Designing a minibinder for a Velvet domain-containing protein

Target sequence: MPEHTVECTFIIEPPVKVQCGGSLYPPFLLQLSKTGDDSQSTYVANITLLNENGENVSDALLGPKSAQGAFRPDSEGSYLFAFPESQISTEGTFHLRADIYKMEQGLRLVTQVSSRDIDATGNTVPRAIPTPEEEEKMEIARQAGALK

Starting binder: SNSSYVVSERVRELLGGSPNVIQFFEALAQMSDNPDEVEEKLIELAKAIKEGNEEEVEKIEKEILEVSDNSEPAEIFLELFIVQFKKAVEEQQ

Predicted complex (target, then binder):
């Protein structure tokens, strides 16, 4: 049986720089895109915070670490995942790894994706302004129910 | 097998009939060797969430994880249950 082709990407990456204790903004957004004949299913994303050495330091990641995929309107099997109040509590250079699971009596890992690096600093960092493209994606995510 | 667990009508009403909330409730019970014990604790958790009793929510969360051997799938399903049920309760207000 050929495998379904699945891809997950950060369609909004986390900010390259954030103040410790400040929300990651614009909110990063993951999209799972599928090919094949798989109807609606429940997908779950779990995020892990990694340091420069690849070590799991998710104790420094505040906010929910799991999200259910929201079906993207007008798509054939795309799902959006958002974690809109995530914060990093310690200084350093990190990145996020998202593990995407399909829910089948348990969780089956279907793919993993990593973000760009995030520099978390104790210094004040001005809040980023979403680009027009990011705002459009945020609006799609709100319509899907992934963002408020 | 444990995978045959489904919520009763009484539990469904407690959860406001929310399909997302129910699926995570059922997933937690289905994973367990003792679904009845997990169900009892999840019912207590749901009531604590409806009451807004965050101290009780945290206590029961730890209890459920302990009986689930702190497995990663249980942590994920439980977090999703809590987040989704809190959202459902707020939307009914």
């Amino acid at each position: 049986m050929p495998e379904h082709t699945v891809e997950c990407t950060f369609i909004i990456e986390p900010p390259v720089k954030v103040q410790c204790g400040g929300s990651l903004y614009p909110p990063f957004l993951l999209q799972l895109s599928k090919t094949g004949d798989d109807s609606q299913s429940t997908y779950v994303a779990n995020i892990t915070l990694l340091n420069e050495n690849g070590e799991n330091v998710s104790d420094a990641l505040l906010g929910p670490k799991s999200a259910q995929g929201a079906f993207r309107p007008d798509s054939e099997g795309s799902y959006l995942f958002a974690f809109p109040e995530s914060q990093i509590s310690t200084e350093g250079t990190f990145h996020l790894r998202a593990d995407i699971y399909k829910m089948e009596q348990g969780l089956r890992l279907v793919t993993q994706v990593s973000s760009r690096d995030i520099d978390a600093t104790g210094n004040t960092v001005p809040r980023a302004i979403p680009t027009p493209e990011e705002e459009e994606k945020m609006e799609i995510a709100r319509q899907a129910g992934a963002l408020k | 097998s444990n995978s045959s667990y489904v919520v009763s009508e009484r539990v469904r009403e407690l959860l406001g009939g929310s399909p997302n909330v129910i699926q995570f409730f059922e997933a937690l019970a289905q994973m367990s060797d003792n679904p009845d014990e997990v169900e009892e604790k999840l019912i207590e958790l749901a009531k604590a969430i409806k009451e807004g009793n965050e101290e009780e929510v945290e206590k029961i969360e730890k209890e459920i994880l302990e009986v689930s051997d702190n497995s990663e799938p249980a942590e994920i399903f439980l977090e999703l249950f809590i987040v989704q049920f809190k959202k459902a309760v707020e939307e009914q207000q």

All structures here are computed, and the effect of each swap is inferred from those models rather than measured.

1. What do N20S and Q23K do to the starting binder, together with F24Y and V83Q?

Prediction: The modelled interaction gets stronger. In helix 2, Y24 keeps phenylalanine's contacts with target Q68 and M103 and adds a hydrogen bond to Q68, while positions 20 and 23 lose their bonds to target Q68 and T42. In helix 5, Q83 trades contact with target P64 for a bond to the S66 backbone. The new bonds may outweigh the losses. This mutant becomes the template, the best design so far.

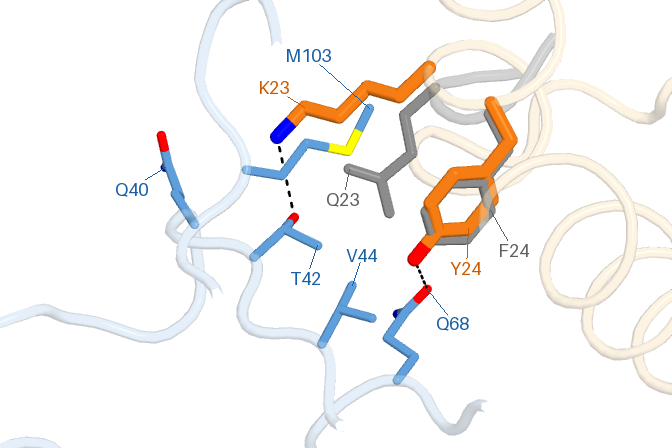
F24Y and Q23K near target T42, Q68 and M103, with old side chains gray, new ones orange and target residues blue. Only one of the repeated predictions is pictured each time, with dashes for its possible hydrogen bonds; the discussion ignores those that don't recur across predictions.

2. How does the template respond to I76T and E79D in helix 5?

Prediction: The pair is predicted to destabilize the complex. T76 still meets target L107 and now hydrogen-bonds to N46. However, E79 bonded to the target's K65 and S66 backbone and to the S66 side chain, which the shorter aspartate only grazes. Lost reach is a plausible cause.

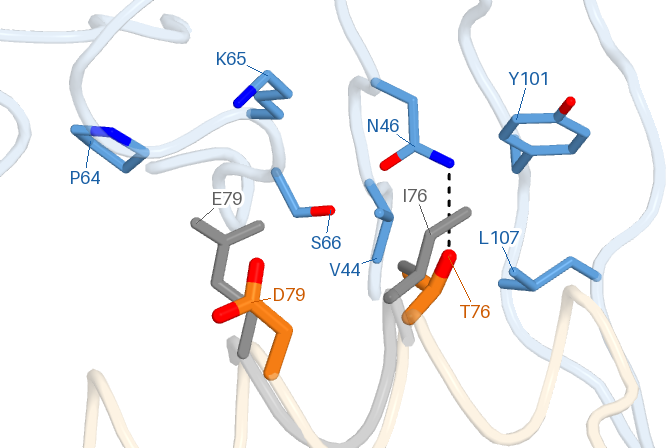
I76T and E79D beside target N46, K65, S66 and L107.

3. What follows from A27S, F77M, Q84R and E90Q?

Prediction: The modelled interaction weakens. F77 lay against target M103, G106 and L107, but methionine retains only L107. Neutral Q90 loses the salt bridge to target K148. S27 remains peripheral, and R84 still meets target Q68. Either loss could be responsible.

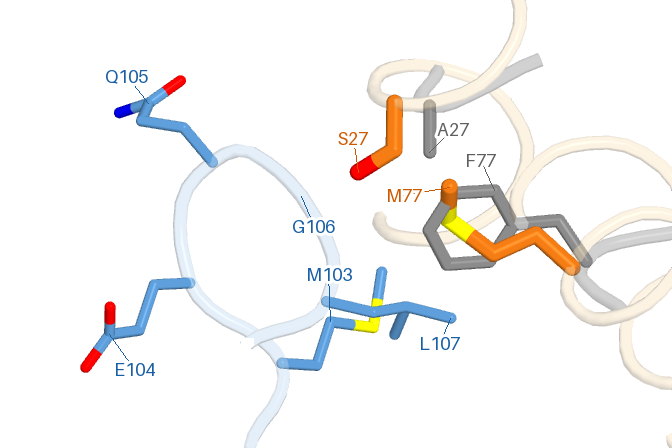
F77M and A27S near target M103, G106 and L107.

4. What if the mutant carries K23I, P73G, E79Q and K87R?

Prediction: The complex is predicted to be greatly destabilized, with no reliable placement of the binder. Q79 removes the charge from the group that bonded to target K65 and S66, and glycine may loosen helix 5. The four effects cannot be separated.

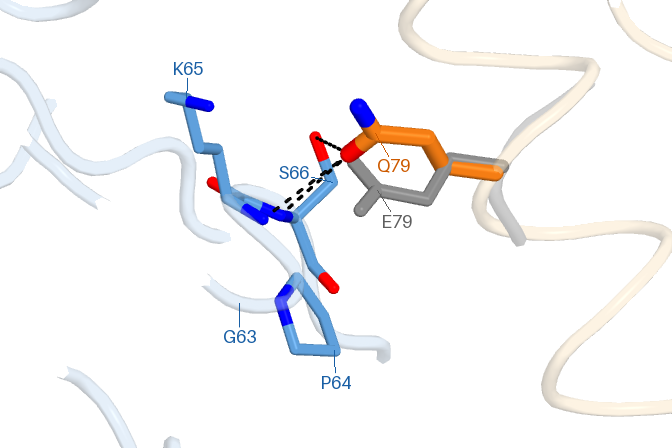
E79Q beside target P64, K65 and S66.

5. How do E79L and E90Y affect the interaction?

Prediction: It gets much weaker in the model, and the binding position becomes uncertain. Leucine's side chain cannot make E79's hydrogen bonds to target K65 and S66, and tyrosine cannot replace E90's salt bridge to target K148. Both losses probably contribute.

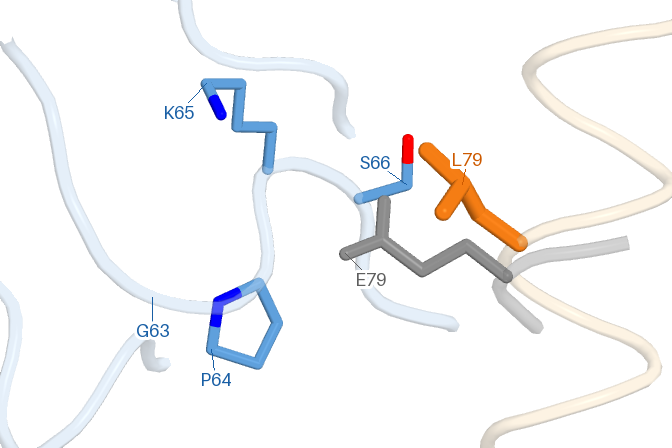
E79L next to target P64, K65 and S66.

6. What happens with Y24R and L80E?

Prediction: They are predicted to destabilize the complex severely, leaving no dependable arrangement. In the template, Y24 rests against target Q68 and M103, while L80 covers the strand residues V44, S66, A67 and Q68. Charges are probably costly to bury at these sites.

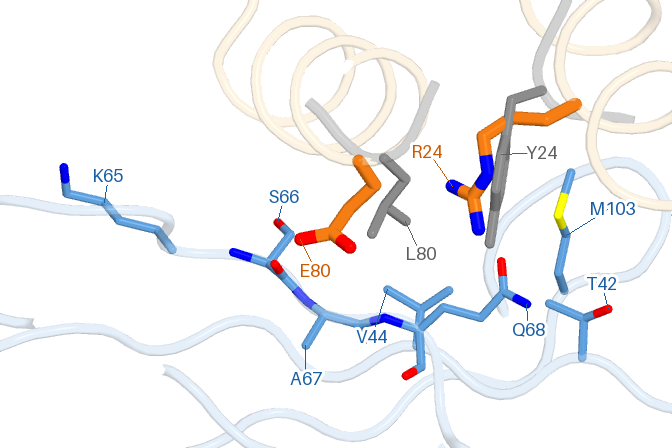
L80E and Y24R, laid onto the template's pose, near target V44, S66, Q68 and M103.

7. How does a mutant with Y24F, A27D, I76L and E79Q fare?

Prediction: The modelled interaction becomes far weaker, and new contacts cannot be assigned. F24 lacks the hydroxyl for bonding to target Q68, D27 brings a charge near target M103, and L76 reshapes a side chain that met target N46 and L107. E79Q recurs from mutant 4, making it a suspect without isolating it.

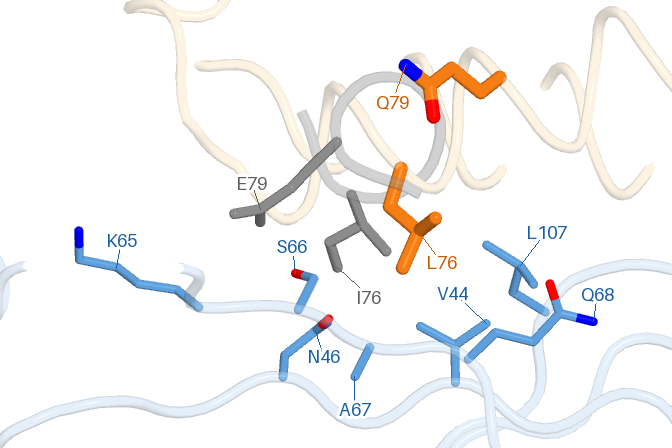
I76L and E79Q near target N46, K65, S66 and L107.

8. What is the effect of K23F and A27G in helix 2?

Prediction: The swaps are predicted to destabilize the complex. F23 keeps lysine's contact with target M103 and adds G106, but G27 loses alanine's faint touch on M103, and the binder's F77 also loses that methionine. The new ring may disturb the fit there, or glycine may weaken the helix.

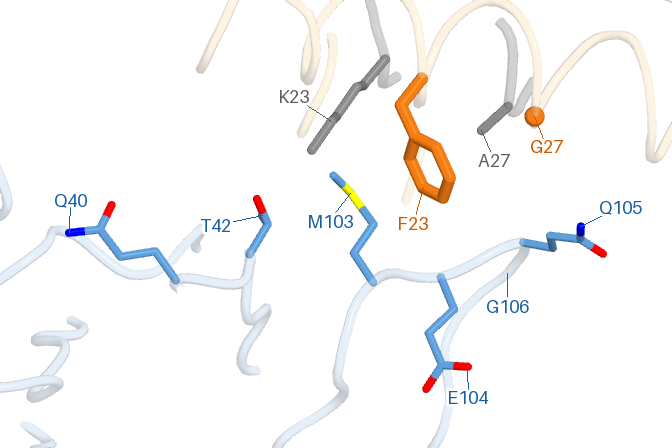
K23F and A27G near target M103 and G106.

9. What comes of combining Q30R with P73E?

Prediction: The modelled interaction strengthens. P73 only brushed target L107, whereas glutamate lies against it and hydrogen-bonds to its backbone. R30 comes just within reach of target Q105, where glutamine had no lasting contact. The new backbone bond is the likelier explanation, though neither swap is tried alone. This mutant is the new template.

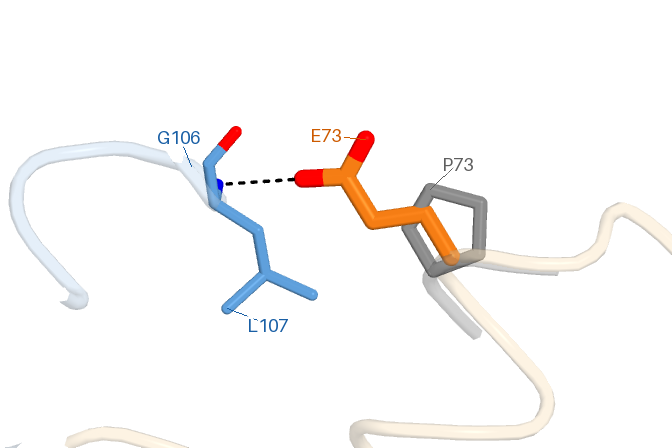
P73E beside target G106 and L107.

10. Does F77Y alter the interaction?

Prediction: Its modelled strength is essentially unchanged. Tyrosine keeps target M103 and L107 but loses G106, and the binder's E73 loses its backbone bond. The added hydroxyl finds no partner, and the template keeps F77.

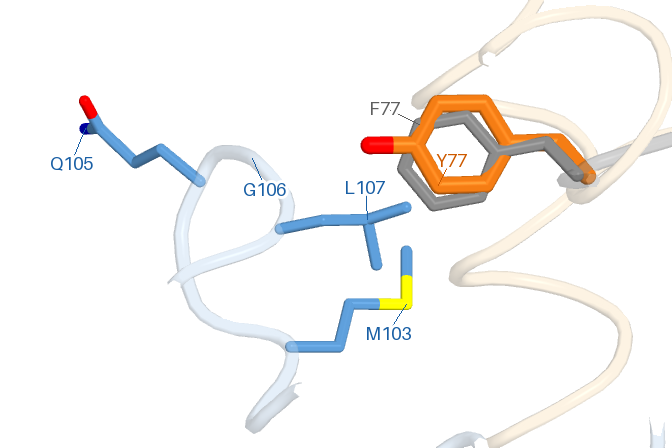
F77Y among target M103, G106 and L107.

11. What about Q83I with Q84E?

Prediction: The predicted stability of the complex stays about level. I83 gives up the bond to the target's S66 backbone for nonpolar contact with P64, and E84 meets target Q68 as glutamine did. These positions seem tolerant, and the template stands.

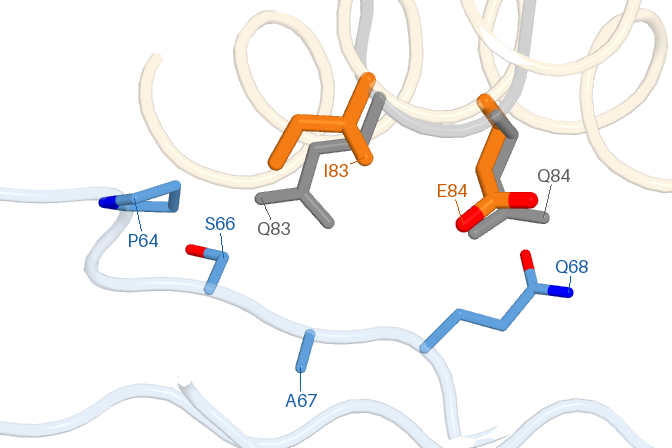
Q83I and Q84E near target P64, S66 and Q68.

12. Where do E73I, F77V, E79Y and Q84Y lead?

Prediction: They lead to a weaker modelled interaction. I73 adds contact with target Y101, and Y84 bonds to the target's Q68 backbone. But I73 cannot keep the bond to target L107, V77 loses target G106, and Y79 merely rests on target S66, without glutamate's hydrogen bonds. The lost bonds probably outweigh the gains.

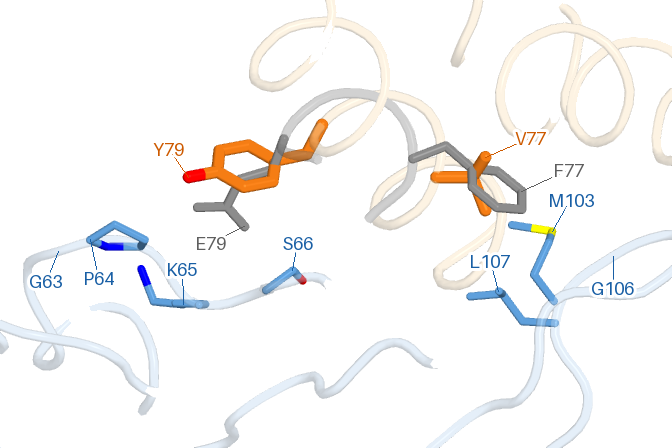
E79Y and F77V near target K65, S66, M103 and L107.

13. How does the complex respond to K23I, E73L, I76V and L80R?

Prediction: A large destabilization is predicted, with no trustworthy binding geometry. The swaps remove side chains that bonded to target Q40 and T42 (from K23) and L107 (from E73), and shorten position 76. R80 puts a bulky charge where leucine covered target V44 and A67, a likely problem given mutant 6.

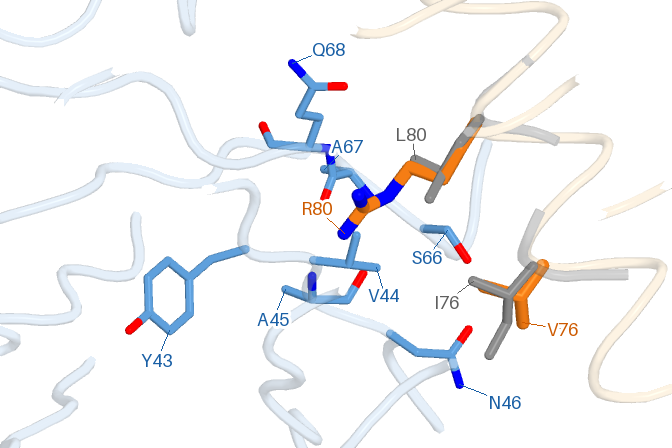
L80R and I76V, laid onto the template's pose, near target V44, N46, S66 and A67.

14. What does F77L do on its own?

Prediction: It is predicted to stabilize the complex. Leucine keeps target M103 and L107 while releasing G106. The binder's Y24 gains contact with target T42 and V44, although K23 loses its bond to T42. Leucine's size and shape may let the helices settle more closely, and this mutant becomes the template.

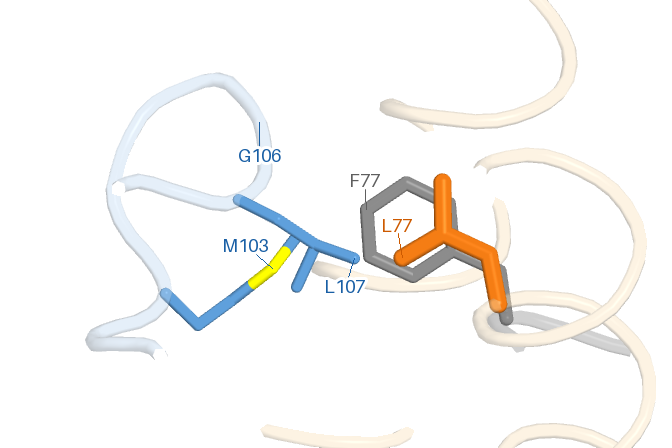
F77L beside target M103, G106 and L107.

15. What results from I76L together with L77F?

Prediction: The modelled interaction gets weaker. L76 still meets target N46 and L107, and F77 still meets M103 and L107. Elsewhere, the binder's Y24 loses target T42 and E73 loses L107 altogether, suggesting a shifted fit. Undoing F77L may account for the decline, so the role of I76L is unclear.

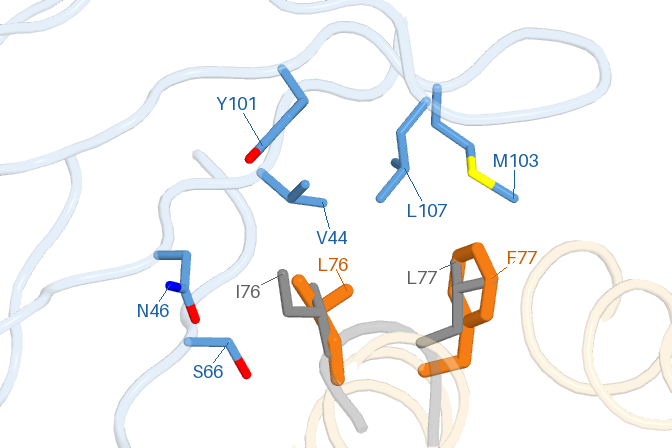
I76L and L77F near target N46, M103 and L107.

The best design is mutant 14, whose interface is confidently modelled and whose predicted interaction is far stronger than the starting binder's. It carries N20S, Q23K, F24Y, Q30R, P73E, F77L and V83Q.

Final binder: SNSSYVVSERVRELLGGSPSVIKYFEALARMSDNPDEVEEKLIELAKAIKEGNEEEVEKIEKEILEVSDNSEEAEILLELFIQQFKKAVEEQQ

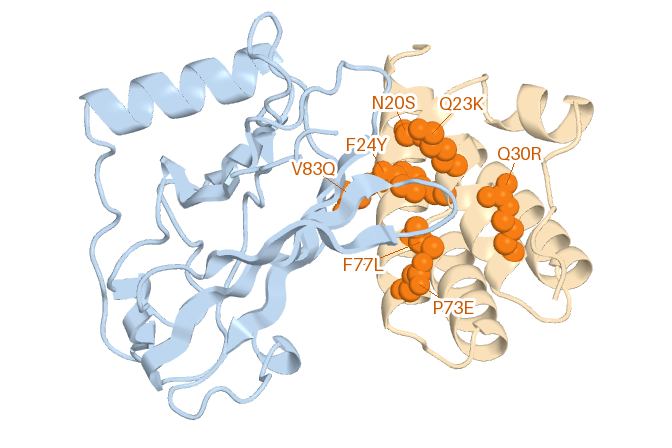
The final complex, with the target pale blue, the binder pale orange and side chains that differ from the start as orange spheres.

The predictions favor a nonpolar center on the binder: L80 over target V44 and S66 to Q68, I76 against target N46 and L107, and L77 against target M103 and L107. Leucine's advantage over phenylalanine at 77 is the only gain traced to a single swap. Y24 completes this center, covering target T42, V44 and M103 while hydrogen-bonding to Q68.

Around it, the models favor polar side chains with enough reach, especially E79 for target K65 and S66, and E73 for the target's L107 backbone. The binder's S20 and R30 add bonds to target Q68 and Q105 in the final model, while positions 83 and 84 appear more forgiving. The predictions argue against charges at 24 and 80, glycine in the contacting helices and replacing E79, although each of these is only tried alongside other swaps.